# Fitting a minibinder to a YbjN domain

How can a small helical protein grip a surface where acids, bases and nonpolar side chains lie close together? Covering the nonpolar groups also shuts water away from their charged neighbors, which then need new partners. That is the problem posed by the strands and loops at this site on a YbjN domain-containing protein from an unclassified cyanobacterium.

The target sequence, possibly one domain of the protein: MAIGLDLFYGSKFRRTIQDYCNQLGWKIQDIDYVDDSTLVLKFPIDSVNIQTIFISREKELLEFSIKSGFYFPSLDEIPNKLSTFLLSDNLTSKVGFWCLEKVGTRQTLTVMHNAELSLINPKSFRSIILALVKKCEELHNLHLRR

The starting 94-residue minibinder: SFEEVKKKYSKEDIKKVAKIAEKLIKKAKKEHRKKGEKLNRLVLNKIQEEVFKELVKEAKKKGLDFPDNDLEDILILLNNYGMSFKEIEKKLKQ

All structures and affinity changes here come from computer prediction, and none has been measured. Every mutation is in the binder, and each variant is built on and compared with the incumbent, the best design so far.

## Helices 3 and 4 and the loop at position 82

What happens when Phe52→Leu and Asn80→Thr are made together?

Predicted affinity increases, and this variant becomes the incumbent. In helix 3, Phe52 rests against the target's Thr105, which the smaller leucine only grazes. In helix 4, Thr80 lies against the target's Lys67 and Val103, as the asparagine does. Binder Glu49 also gains contact with the target's Gly104. Threonine's methyl group may suit the neighboring valine, but neither mutation is tested alone, so the credit cannot be assigned.

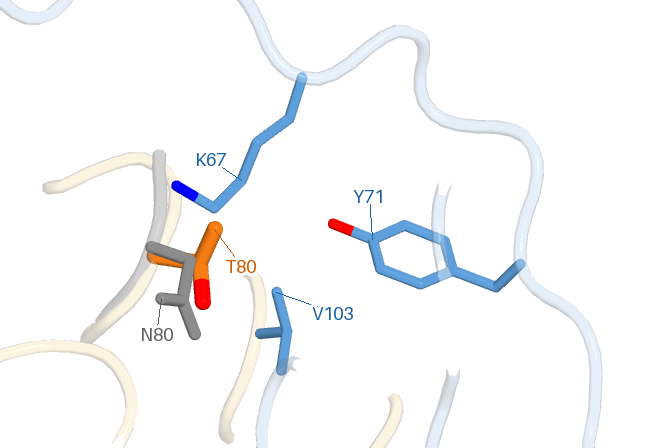
Asn80→Thr beside the target's Lys67, Tyr71 and Val103, with the old side chain in gray, the new one in orange and target residues in blue. Here and below, any dashes link polar atoms that lie close in one sampled model; the text follows the consensus of the predictions, so the two can differ.

What does Gly82→Glu do in the loop after helix 4?

It increases predicted affinity and joins the incumbent. Glycine offers only a backbone hydrogen bond to the target's Lys42. Glutamate keeps that bond and lays its side chain against the target's Val40, so the benefit may come from covering nonpolar surface. Elsewhere, binder Lys38 escapes a like-charge encounter with the target's Arg57, although binder Leu39 and Asn40 lose contacts with the target's Val34 and Glu58, respectively.

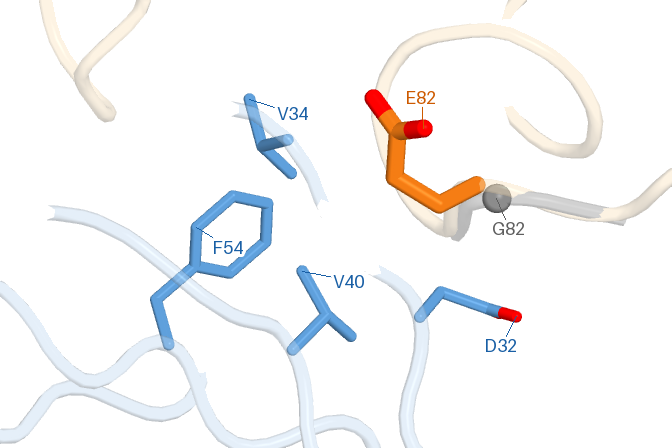
Gly82→Glu near the target's Asp32, Val34, Val40 and Phe54.

## Helix 3, the loop before it and neighboring contacts

How does the binder respond to Lys38→Asn with Asn45→Trp?

Predicted affinity decreases sharply, and the incumbent stays. Lys38, in the loop before helix 3, normally forms a salt bridge with the target's Glu58 and hydrogen-bonds to its Arg57 backbone. Asn45, in helix 3, hydrogen-bonds to the target's Glu101 and Lys102 backbone, touches Val103, and pairs backbone to backbone with Gly104. The variant has no reliable modelled placement. Tryptophan may be too bulky for this close fit, though losing the lysine could also matter.

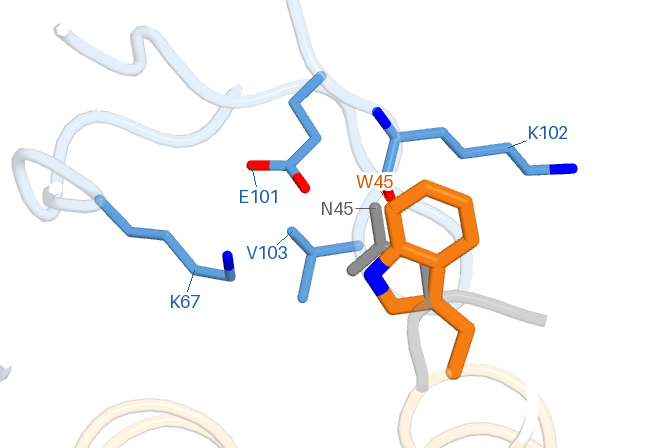
Asn45→Trp among the target's Lys67, Glu101, Lys102 and Val103.

What follows from Arg41→Tyr in helix 3?

A large decrease in predicted affinity follows, so arginine is kept. Arg41 forms salt bridges with the target's Glu63 and Glu101 and lies against Met112. With tyrosine, the binder cannot be placed with confidence, leaving no new contacts to examine. A long, rigid phenol probably fits poorly where arginine's flexible chain reaches the acids.

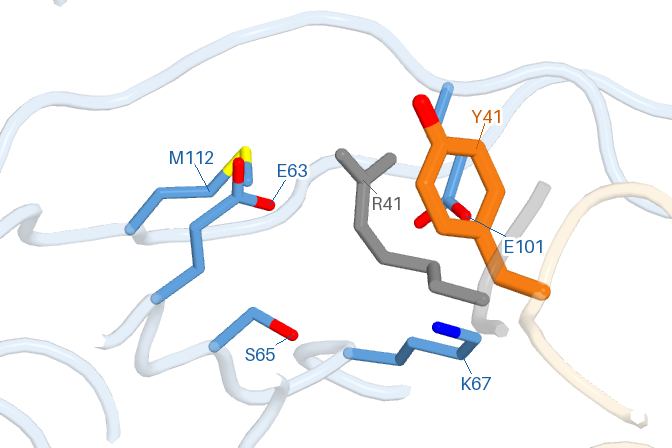
Arg41→Tyr near the target's Glu63, Ser65, Lys67, Glu101 and Met112.

And what about Arg41→Lys?

Predicted affinity decreases, though less steeply, and the incumbent holds. Lysine keeps the salt bridges to the target's Glu63 and Glu101 and adds a hydrogen bond to Ser65, but it leaves Met112 and approaches the positive Lys67. Binder Leu44 loses the target's Phe54, while binder Asn45 trades its bonds to the target's Glu101 and Lys102 for one to the Gly104 backbone. Charge alone seems insufficient: arginine's flat end may also help seat its neighbors.

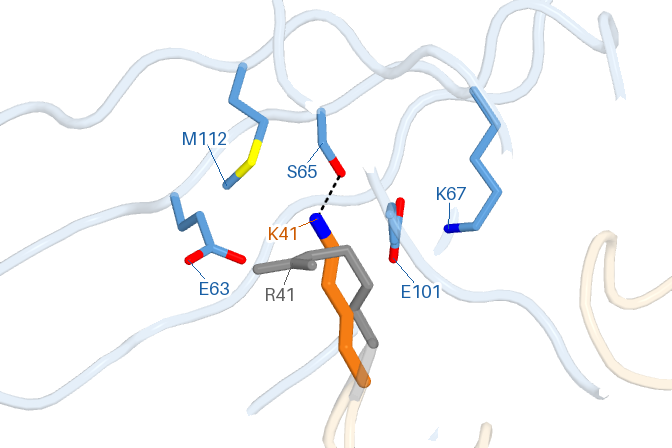
Arg41→Lys beside the target's Glu63, Ser65, Lys67, Glu101 and Met112.

What is the effect of pairing Gln48→Lys with Glu72→Ala?

The pair greatly decreases predicted affinity and is set aside. In helix 3, Gln48 touches the target's Val103 and Gly104, whereas lysine keeps only Val103. In helix 4, Glu72 hydrogen-bonds to the side chain and backbone of the target's Thr105 and forms a salt bridge with Arg106; alanine hardly reaches either. Binder Lys38 also loses its bonds to the target's Arg57 and Glu58. Removing the acid plausibly hurts, but the added lysine may share the blame.

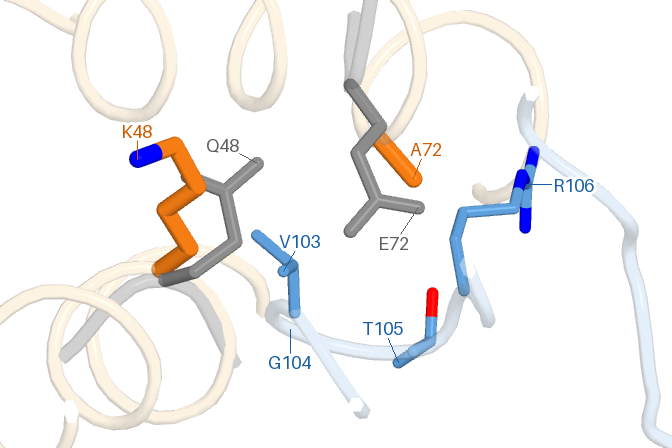
Glu72→Ala and Gln48→Lys along the target's Val103, Gly104, Thr105 and Arg106.

How does Arg41→His fare?

Predicted affinity is essentially unchanged, and the incumbent keeps arginine. Histidine gives up the salt bridges and the contact with the target's Met112, but hydrogen-bonds to Glu101 and settles against Phe54 and Ser65. Binder Asn45 retains its bonds. The position therefore seems to accept a flat, nitrogen-bearing group that can bond to the target's Glu101. Such a preference would fit the poorer results with lysine, which lacks the flat shape, and tyrosine, whose ring is larger.

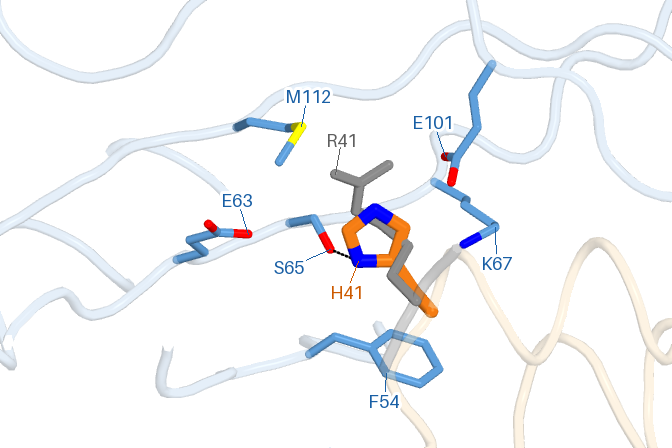
Arg41→His among the target's Phe54, Glu63, Ser65, Lys67, Glu101 and Met112.

What does Leu39→Lys do in the loop before helix 3?

It causes a steep decrease in predicted affinity and is not adopted. The backbone of Leu39 hydrogen-bonds to the target's Asp35, while Lys39 makes only glancing contact with Asp35 and Val34. Next door, binder Lys38 loses its bonds to the target's Arg57 and Glu58. Since backbone bonding is lost, leucine may serve to hold the loop in shape. A nearby acid does not guarantee that a new lysine will find a partner.

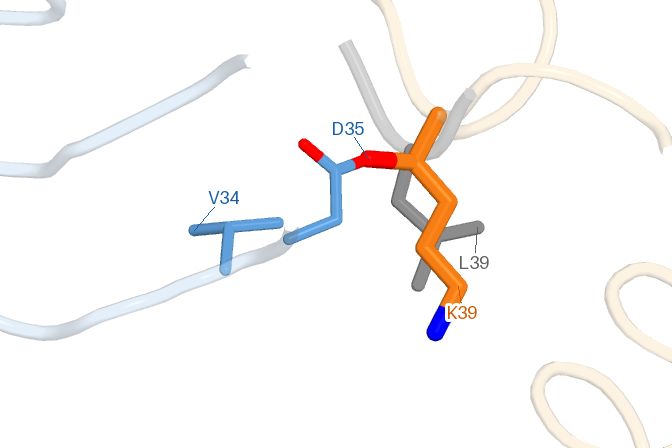
Leu39→Lys next to the target's Val34 and Asp35.

Where does Asn45→Leu, made alone, leave the design?

Predicted affinity decreases markedly, so Asn45 remains. No dependable bound arrangement emerges for this variant. Leucine is close to asparagine in size, but its side chain cannot hydrogen-bond to the target's Glu101 or Lys102 backbone. It would probably screen these polar groups from water while offering them nothing in return.

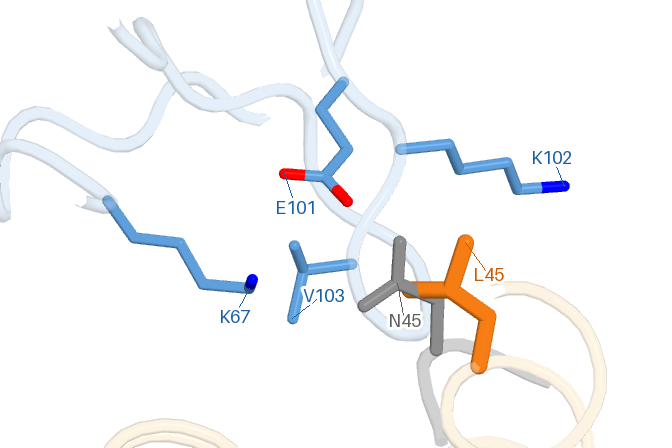
Asn45→Leu beside the target's Lys67, Glu101, Lys102 and Val103.

What if Arg41→Lys is combined with Glu72→Gln?

The decrease in predicted affinity is large, and neither mutation is kept. Lys41 bridges to the target's Glu101 but misses Glu63 and Met112. Gln72 preserves the hydrogen bonds to the target's Thr105 and still lies against Arg106, yet a neutral amide cannot form the salt bridge. Binder Lys38 and Leu44 also lose contacts. The loss exceeds that from Arg41→Lys alone, suggesting that the charge at position 72 contributes, although glutamine is never tested separately.

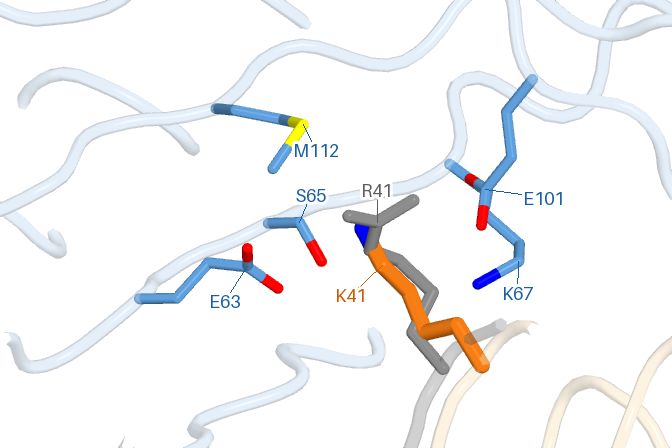
Arg41→Lys with the target's Glu63, Ser65, Lys67, Glu101 and Met112.

How does Asn40→Glu affect the loop leading into helix 3?

Predicted affinity decreases substantially, leaving the incumbent in place. Asn40 only brushes the target's Thr38, Ser56 and Glu58. Glutamate brings a negative charge close to that Glu58, and binder Lys38 loses its hydrogen bond to the target's Arg57 backbone. Repulsion is the likely cause, a reminder that a lightly engaged position can still be sensitive to charge.

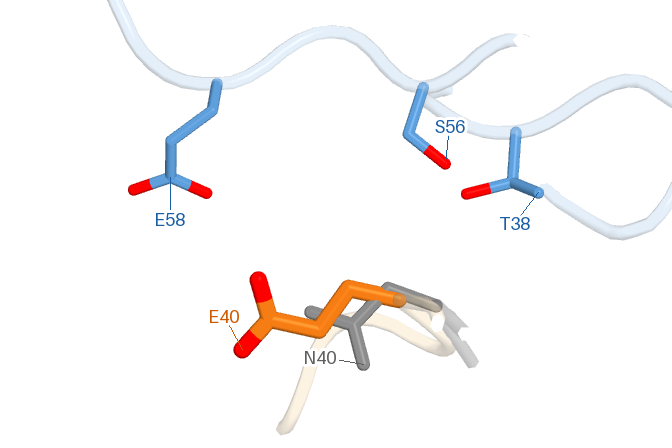
Asn40→Glu near the target's Thr38, Ser56 and Glu58.

What comes of Asn45→Ile?

Predicted affinity decreases heavily, and asparagine is retained. As with leucine, the prediction finds no trustworthy position for the binder. Isoleucine cannot replace the amide's bonds to the target's Glu101 and Lys102, and its branch near the backbone may crowd the close approach to Gly104. Nonpolar bulk appears to be a poor substitute here, despite the target's neighboring Val103.

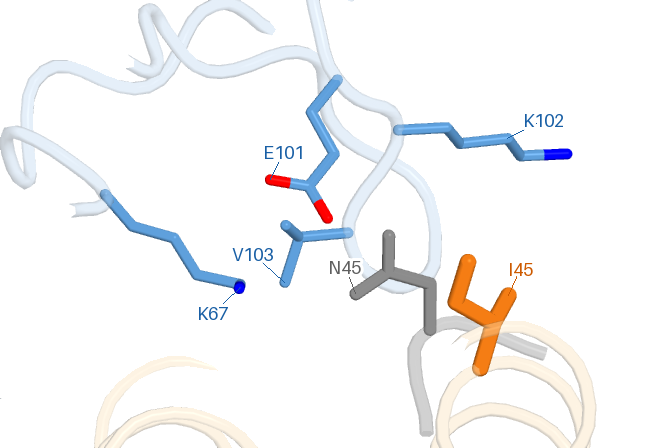
Asn45→Ile among the target's Lys67, Glu101, Lys102 and Val103.

## Helix 4 and the contacts on either side

How do Asn45→Gln and Tyr81→Met perform together?

They bring a large decrease in predicted affinity and are dropped. Gln45 touches the target's Lys102 and Val103 and hydrogen-bonds to the Gly104 backbone, but loses asparagine's bonds to Glu101 and Lys102. In helix 4, Tyr81 lies against the target's Thr52 and Tyr71 and hydrogen-bonds to the latter; methionine contacts Lys67 instead. Glutamine's extra carbon may misplace the amide, but that effect cannot be separated from the loss of the ring.

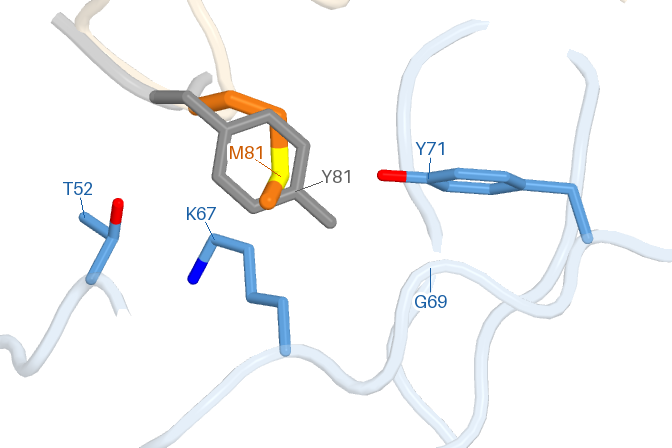
Tyr81→Met near the target's Thr52, Lys67, Gly69 and Tyr71.

What does Glu72→Gly do by itself?

It decreases predicted affinity, so Glu72 stays. Glycine loses the hydrogen bonds to the target's Thr105 and the salt bridge to Arg106, which it now scarcely meets. Binder Glu49 gains contact with the target's Thr105 but gives up its salt bridge to Lys102. This single mutation supports a role for the glutamate, consistent with both paired variants, although glycine may also loosen the helix.

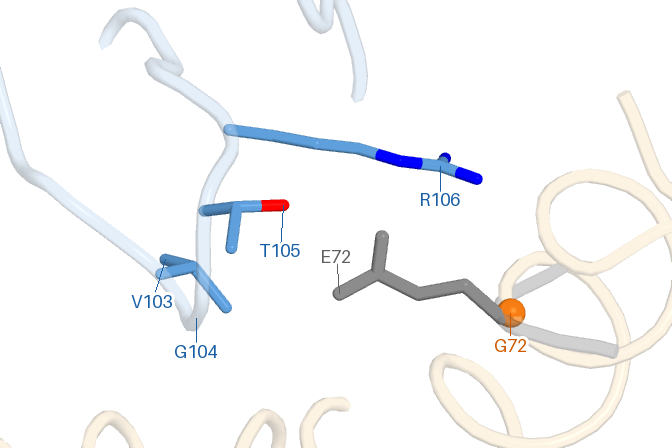
Glu72→Gly beside the target's Val103, Gly104, Thr105 and Arg106.

What is the result of Asn69→Asp in helix 4?

Predicted affinity holds about level, and the incumbent is unchanged. Both residues use their backbone to hydrogen-bond to the target's Arg106, and aspartate turns the side-chain hydrogen bond into a salt bridge. Binder Glu72 and Asp73 already pair with that arginine, so another acid may have little to add.

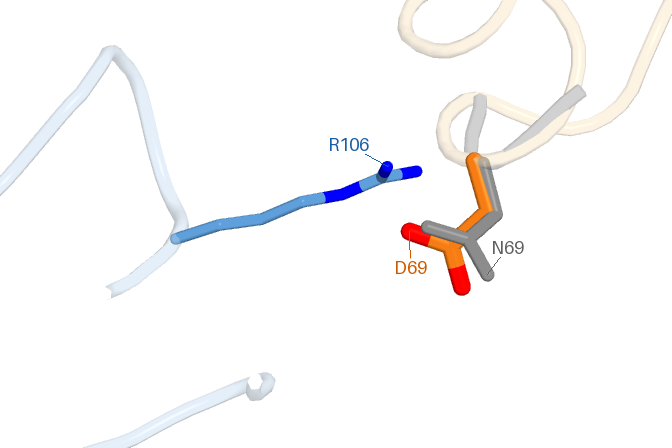
Asn69→Asp next to the target's Arg106.

How does Glu82→Tyr change the loop after helix 4?

Predicted affinity increases, making this variant the incumbent. Tyrosine keeps the backbone bond to the target's Lys42 and the contact with Val40, and extends across Asp32, Val34 and Phe54. Binder Leu39 and Leu44 gain contact with the target's Val34, while binder Tyr81 loses its hold on the target's Tyr71. The progression from glycine through glutamate to tyrosine suggests that broader coverage of this largely nonpolar patch pays off.

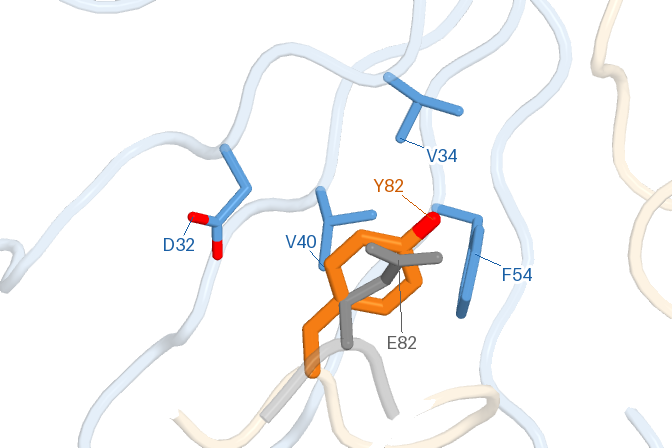
Glu82→Tyr against the target's Asp32, Val34, Val40 and Phe54.

What happens with Arg33→Asn and Ile76→Thr?

Predicted affinity shows no appreciable change, and the incumbent stands. In helix 2, Arg33 hydrogen-bonds to the backbone of the target's Val34, whereas asparagine finds no lasting partner. In helix 4, Ile76 rests against the target's Tyr71 and Arg106, while threonine only skims Arg106. Binder Asp73 gains a hydrogen bond to the target's Tyr71. That may compensate, or the lost contacts may matter little; the paired variant cannot tell us which.

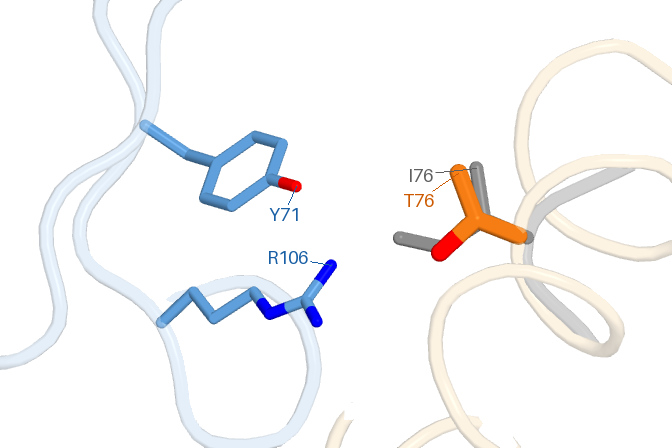
Ile76→Thr near the target's Tyr71 and Arg106.

## The whole interface

The best design carries Phe52→Leu, Asn80→Thr and Gly82→Tyr, the last reached by way of glutamate. Its predicted affinity is far higher than that of the starting design, and its interface is modelled with confidence.

Its sequence: SFEEVKKKYSKEDIKKVAKIAEKLIKKAKKEHRKKGEKLNRLVLNKIQEEVLKELVKEAKKKGLDFPDNDLEDILILLNTYYMSFKEIEKKLKQ

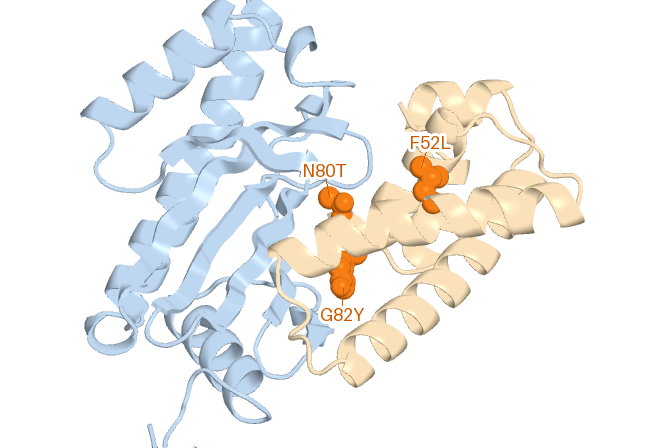
The final complex, with the target in pale blue, the binder in pale orange and side chains that differ from the start as orange spheres.

The predictions favor a binder that combines precise polar contacts with a well-covered nonpolar patch. Binder position 45 is best served by asparagine, whose short amide meets the target's Glu101 and Lys102 backbone. Position 41 favors arginine facing the target's Glu63 and Glu101, with histidine about as good. Position 72 favors glutamate against the target's Thr105 and Arg106. At position 82, tyrosine is the best residue tried for covering the target's Val34, Val40 and Phe54. Leu39 and a neutral Asn40 suit the loop before helix 3, while Leu52 and Thr80 are supported only as a pair.

The same predictions argue against nonpolar side chains at binder position 45, lysine or tyrosine at 41, lysine at 39, glutamate at 40, and removing the acid at 72. Added charge brings no automatic gain: what seems to count is a side chain whose shape and reach match its partners on the target.